Student: The target is holo-[acyl-carrier-protein] synthase from the Microgenomates group: MKIACGVDLVYLPRFKKSLKNGGDNFLRRIYHDKELKKTDTAHLAGIFAAKEAVIKALSLPVDSWQDISIDYKSNGAPEVKILSLKSSILNHSLSISHDGNYVIAQFTALY

The starting nanobody, numbered sequentially like the target, is: QVQLVESGGGLVQAGGSLRLSCAASGSLAGLGEMGWYRQAPGKQRELVAAITSGGRTTYADSVKGRFTISRDNAKNTVYLQMNSLKPGDTAVYYCNLFRVIRSDYYEYWGQGTQVTVSS

In silico complex, binder last:
């Protein structure tokens, strides 16, 4: 039994600049349509941070954003699905936190 | 800086084939999604095919089944095999590299290679 962990910290002003500069191409490459129902910067940055945390934890290719899907429960807790899973993952957990100009996501998996 | 250099364009009769190559050089070359876009005179540049560093491919509907994108990560090179070419495929073909580092968006373009398909 092994543990994988990944964390990603996003500076919102930098993320907002990339969102503006990359436009639709940025969105289409990183997000699924269902992830774009809310488009405020902090929400999108949270999803991006979550995907980056998953990529780091599982050593996925750096551009694997479309292989990962983020959703939210009714209580606001995030859920993650890894669409390109190559190995057995026994369990995993994702958390996202916002404070000021920062968003942080942590992903942990047992496998 | 990343530099992208295309090759393999030219003149070909309808029904023919061409293979485009794009070599990436410079710092961080080959780290990201690479692809081919094309632009015909008077038209907007459009996606033709893209391939992620992990090998996931995307194709425009107009080229599915006729074009194949592949990459050699060791050589930082992406290829486009174009079969069953049609006059409507005539365009300048541009290599593209897309990446995000620490939430910063980066996009790089080659200078383009002309593909001309005669009827």
């Amino acid at each position: 039994m092994k543990i994988a962990c990944g964390v990603d910290l996003v500076y919102l002003p930098r993320f907002k600049k990339s969102l503006k500069n990359g436009g639709d191409n940025f969105l289409r490459r990183i997000y699924h349509d269902k992830e774009l129902k809310k488009t405020d910067t902090a929400h999108l940055a949270g999803i991006f941070a979550a995907k980056e945390a998953v990529i780091k934890a599982l050593s996925l290719p750096v551009d694997s954003w479309q292989d990962i899907s983020i959703d939210y429960k009714s209580n606001g807790a995030p859920e993650v699905k890894i669409l390109s899973l190559k190995s057995s993952i026994l369990n995993h957990s994702l958390s996202i936190s916002h404070d000021g100009n920062y968003v942080i996501a942590q992903f942990t998996a047992l496998y | 800086q990343v530099q992208l250099v295309e090759s393999g364009g030219g003149l070909v009769q309808a029904g023919g084939s061409l293979r485009l190559s794009c070599a990436a050089s410079g710092s961080l070359a080959g780290l990201g999604e690479m692809g081919w876009y094309r632009q015909a005179p008077g038209k907007q540049r459009e996606l033709v095919a893209a391939i992620t560093s992990g090998g996931r491919t995307t194709y425009a509907d107009s080229v599915k089944g006729r074009f194949t994108i592949s990459r050699d990560n060791a050589k930082n090179t992406v290829y486009l095999q174009m079969n069953s070419l049609k006059p409507g495929d005539t365009a300048v073909y541009y290599c593209n590299l897309f990446r995000v580092i620490r939430s910063d968006y980066y996009e790089y373009w080659g200078q383009g290679t002309q593909v001309t398909v005669s009827s």

Where do they meet?

Tutor: At a mostly helical site, where the target's aromatic F15, F26, F48 and W65 lie among charged residues, including R14, R28, R29, D63 and D67. The nanobody's CDR3 covers the aromatics, while CDR1 and CDR2 meet D63. All structures and binding outcomes here are computational estimates, with no measurement behind them.

Student: The nanobody's F98, in CDR3, rests against target R29 and W65. What does F98Q do?

Tutor: Predicted affinity decreases sharply, and no reliable binding mode emerges. Polar glutamine probably cannot replace the ring's broad hydrophobic surface. The starting design remains the current lead.

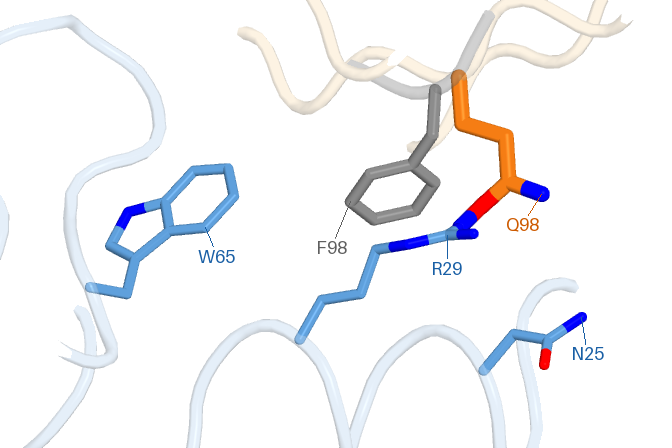
F98Q is shown with the old side chain gray, the new one orange, and target N25, R29 and W65 blue. Each close-up shows one of several predicted models, with close polar atoms joined by dashes; the text counts only contacts that most of the models share.

Student: What about N96L/S103N in CDR3? N96 hydrogen-bonds to target R29, while S103 touches target F15 and bonds to S18 through its backbone.

Tutor: Predicted affinity is about the same, so neither is kept. N103 hydrogen-bonds to target D8 and the L9 backbone and touches F48. However, L96 hardly reaches R29, and the nanobody's Y37, V100 and D104 lose contacts, so gains and losses may cancel.

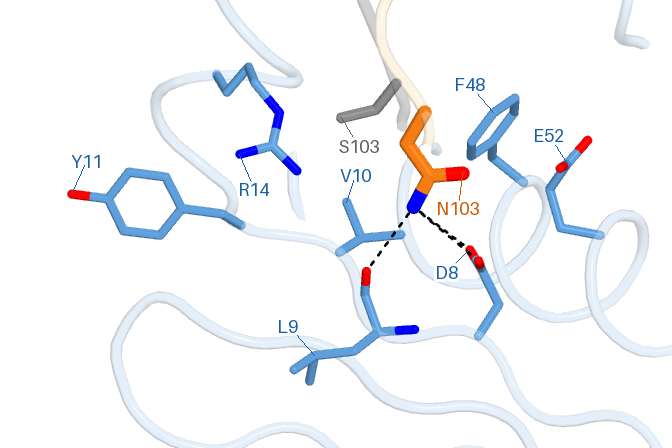
S103N is shown with target D8, L9 and F48.

Student: And F98R/R102H? F98 lies against target R29 and W65, and CDR3's R102 sits near the similarly charged target R14.

Tutor: This mutant is expected to be a much weaker binder, with no dependable placement. Arginine beside target R29 could be repelled, though the two mutations' effects cannot be separated.

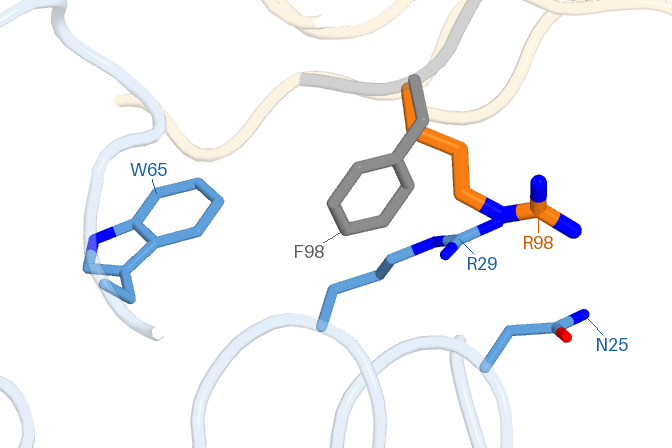
F98R is shown with target N25, R29 and W65.

Student: CDR1's G32 grazes target D63, and S103 contacts target F15 and S18. How does G32E/S103G fare?

Tutor: The predicted effect is negative, and the pose is too uncertain to assign contacts. Glutamate might crowd the loop or repel D63.

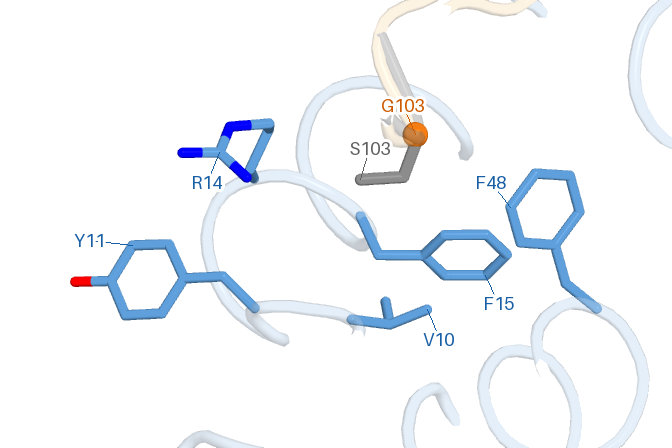
S103G appears near target R14, F15 and F48.

Student: E33V replaces a CDR1 residue that forms a salt bridge with target R29 and a backbone hydrogen bond to D63. What happens?

Tutor: Predicted affinity increases, making this the current lead. V33 keeps the backbone bond and nestles against R29 and D63, although the salt bridge goes, as does the one from the nanobody's E107 to R29. A compact, neutral side chain may suit a spot so close to acidic D63.

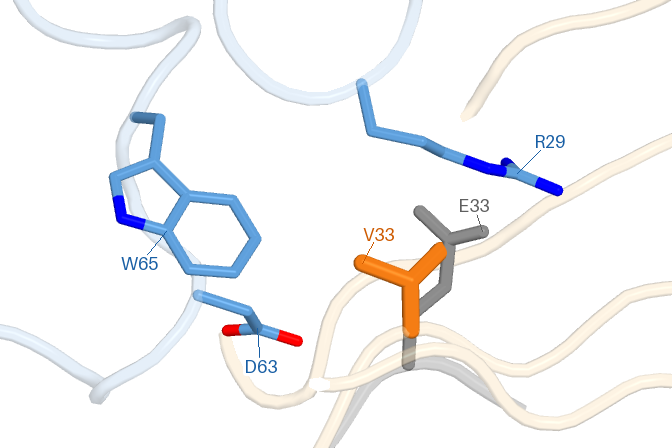
E33V is shown with target R29, D63 and W65.

Student: CDR2's S53 hydrogen-bonds to target D63 through backbone and side chain, and S103's backbone bonds to target S18. What of S53T/S103G?

Tutor: The predicted effect is neutral, and the current lead stands. Those bonds survive, T53 adds packing against D63, and the nanobody's L31 meets target V62, apparently to little benefit.

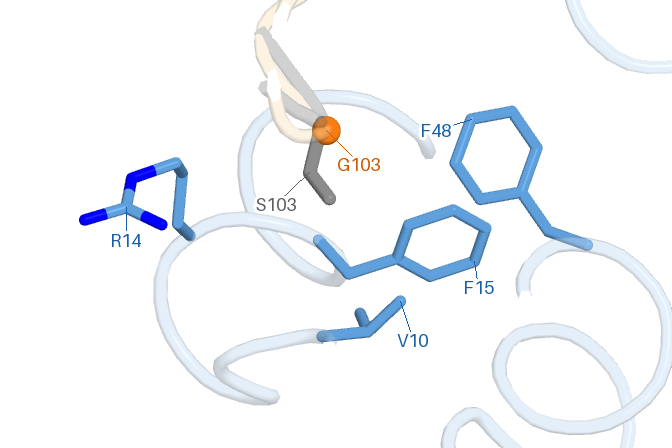
S103G appears beside target V10, R14, F15 and F48.

Student: And N96I/Y105S? N96 now only brushes target R29. CDR3's Y105 spreads over target S18, N21, G22 and F26, with a backbone bond to S18.

Tutor: Predicted affinity decreases. I96 remains marginal, while S105 keeps the backbone bond but packs only against F26. Serine probably covers too little of this patch, though I96 may contribute.

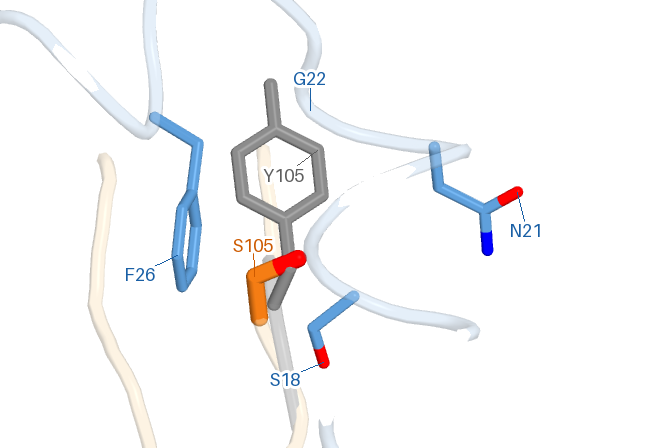
Y105S is shown with target S18, N21, G22 and F26.

Student: CDR2's R56 touches target Q66 and pairs with D67, while S103 has its bond to target S18. What does R56S/S103E give?

Tutor: It is expected to be a weaker binder. E103 gains contacts with target V10, Y11 and F15 and a salt bridge to R14, but S56 scarcely reaches D67. Losing that charge pair may outweigh the gains, or glutamate may itself fit poorly.

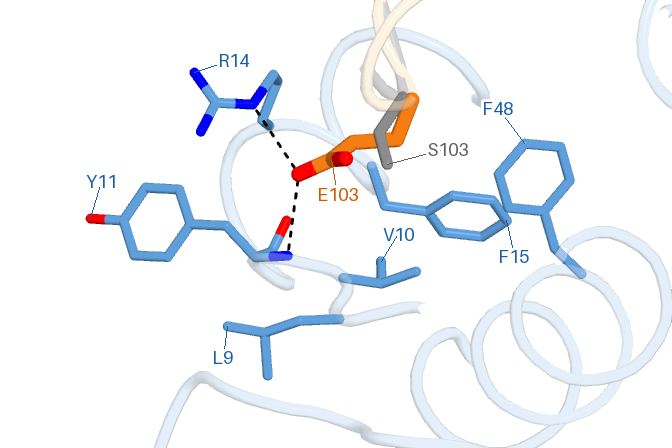
S103E appears among target V10, Y11, R14 and F15.

Student: T58, in CDR2, has no consistent contact with the target. Does T58D matter?

Tutor: The predicted effect is positive, and it joins E33V in the current lead. D58 forms salt bridges with target R28 and R29, and matching those positive charges likely explains the gain. In the nanobody's framework, L47 now touches R28, while Y37 loses its hydrogen bond to R29.

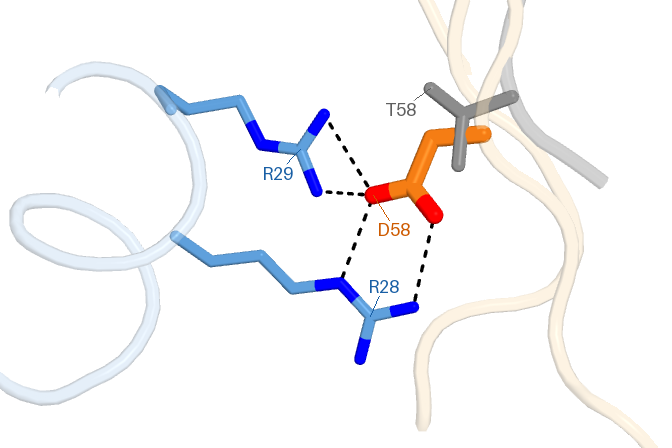
T58D is shown with target R28 and R29.

Student: What about S103G alone? S103 currently touches target R14 and bonds to S18.

Tutor: Predicted affinity holds steady, so serine stays. Glycine loses the R14 contact but keeps the backbone bond, which needs no side chain. This suggests G32E was the liability in G32E/S103G, although the background differed.

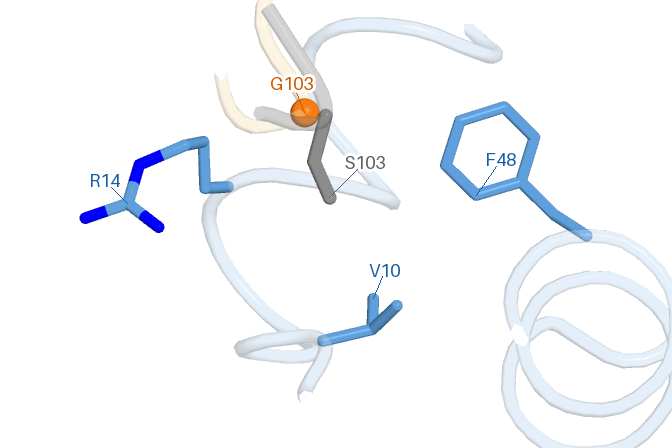
S103G appears near target V10, R14 and F48.

Student: And S53T alone, where serine hydrogen-bonds to target D63?

Tutor: It is expected to bind about equally well and is not adopted. Threonine preserves the bonds and adds packing against D63. The hydroxyl that both residues share probably does the same job.

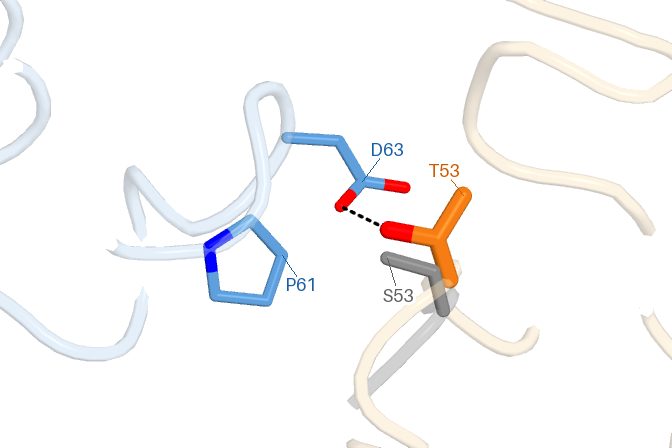
S53T is shown with target P61 and D63.

Student: Y105I changes the tyrosine covering target S18, N21, G22 and F26. What follows?

Tutor: Predicted affinity is essentially unchanged, as is the current lead. I105 touches only S18 and F26 and lacks the backbone bond. A sizeable hydrophobic side chain seems sufficient here, even without a ring.

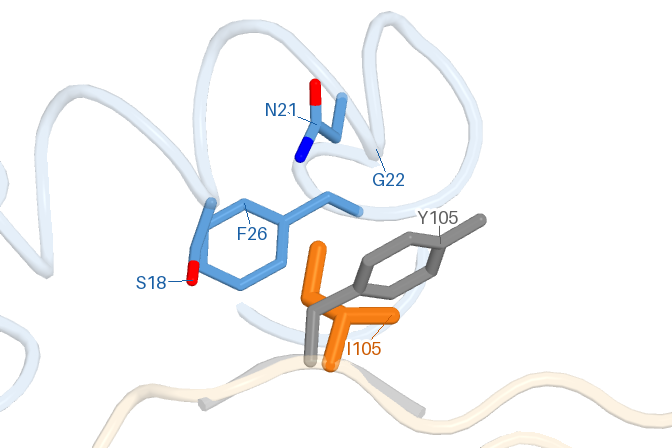
Y105I appears beside target S18, N21, G22 and F26.

Student: CDR2's T52 leans on target D63, and F98 on target F26, R29 and W65. How does T52I/F98S do?

Tutor: The predicted effect is strongly negative, with no trustworthy pose. Serine probably leaves a gap against the target's aromatics, although T52I could also hurt.

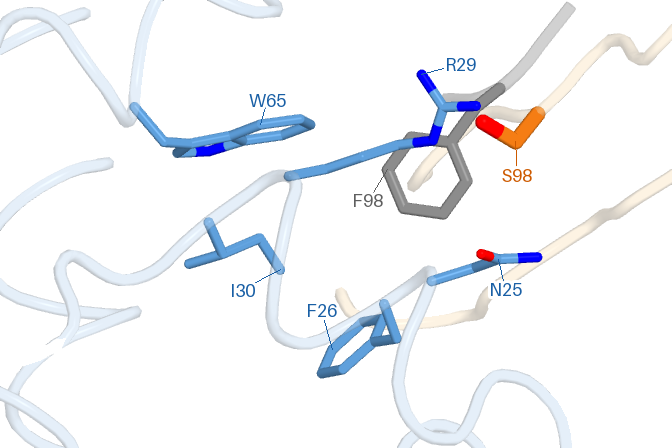
F98S is shown with target F26, R29, I30 and W65.

Student: And D104I/Y105L? CDR3's D104 forms a salt bridge with target R14, and Y105 still covers target S18, N21, G22 and F26.

Tutor: This mutant is expected to be a stronger binder, and both mutations enter the current lead. I104 lies against R14 without the charge pair, while L105 keeps the backbone bond and all the packing except with G22. Aliphatic side chains may suit F26 and the hydrocarbon stem of R14, but neither mutation can be credited alone.

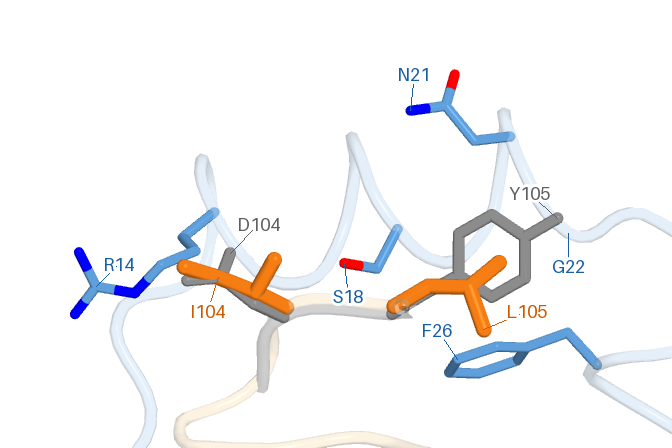
D104I/Y105L is shown with target R14, S18, N21, G22 and F26.

Student: S53 still hydrogen-bonds to target D63. What does S53T do in this background?

Tutor: The predicted effect is again neutral, and serine is retained. The bonds persist and the nanobody's L31 again reaches target V62, but the added packing seems dispensable.

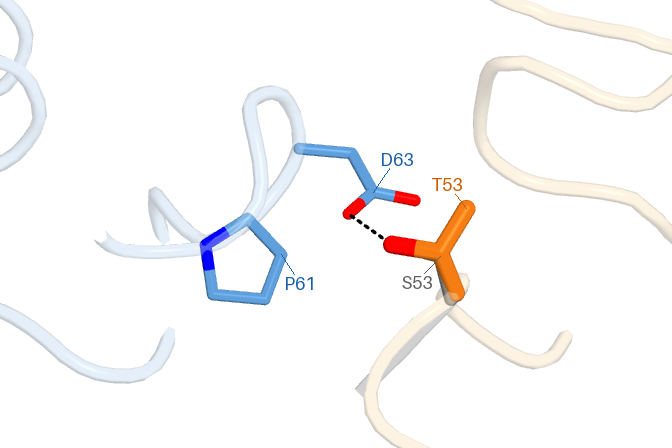
S53T appears beside target P61 and D63.

Student: CDR2's G54 skims target P61 and D63, while F98 now contacts target N25, F26, R29, I30 and W65. What about G54K/F98L?

Tutor: Predicted affinity decreases greatly, and the complex cannot be modelled reliably. Leucine is hydrophobic but may lack the ring's flat shape and reach. Lysine could also disturb CDR2.

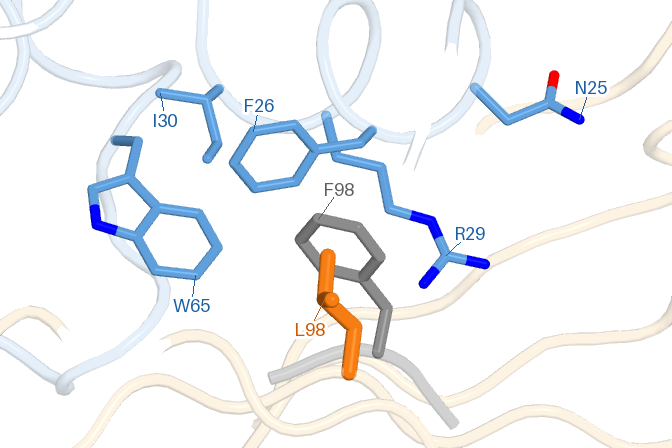
F98L appears among target N25, F26, R29, I30 and W65.

Student: S103 touches target R14 and F15, with its backbone bonded to S18. How does S103Y fare?

Tutor: It is expected to be a weaker binder. Tyrosine adds contacts with target V10, Y11 and F48, but the nanobody's V33 loses its bond to D63, and L105 loses contact with F26. The bulky ring may shift the rest of the interface.

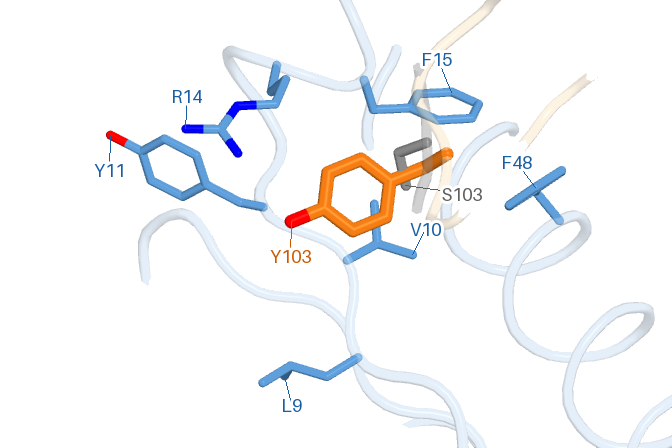
S103Y is shown with target V10, Y11, R14, F15 and F48.

Student: Which design comes out best overall?

Tutor: E33V/T58D/D104I/Y105L, whose predicted affinity is far above the starting design's and whose interface is confidently modelled: QVQLVESGGGLVQAGGSLRLSCAASGSLAGLGVMGWYRQAPGKQRELVAAITSGGRTDYADSVKGRFTISRDNAKNTVYLQMNSLKPGDTAVYYCNLFRVIRSILYEYWGQGTQVTVSS

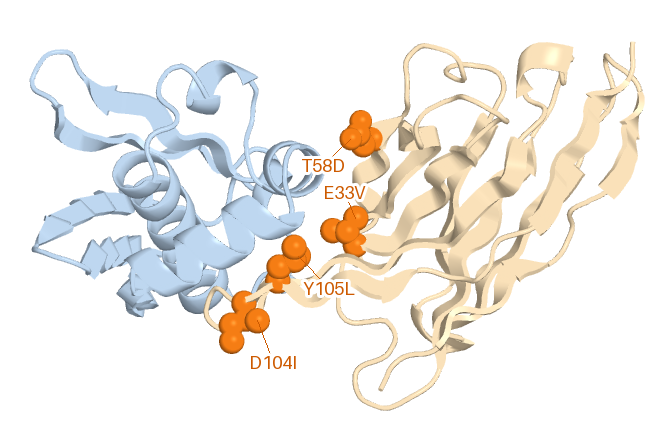
The final complex shows the target in pale blue, the nanobody in pale orange and the mutated side chains as orange spheres.

Student: So what does this target want from a binder?

Tutor: The predictions favor a hydrophobic CDR3 core, with F98 against target F26, R29, I30 and W65, and V100 against F48 and W65. Beside it, they favor the aliphatic pair I104 and L105, covering target R14, S18, N21 and F26.

Around that core, they favor matched charges: the nanobody's D58 facing target R28 and R29, and probably R56 facing D67. Target D63 suits a neutral valine at nanobody position 33 and a small hydroxyl-bearing residue at 53.

They argue against replacing F98 or putting a bulky ring at 103, where a small residue suffices. Less certainly, they disfavor an acid at 32 and serine at 56 or 105. Extra contacts alone do not guarantee higher predicted affinity, especially when existing ones are lost.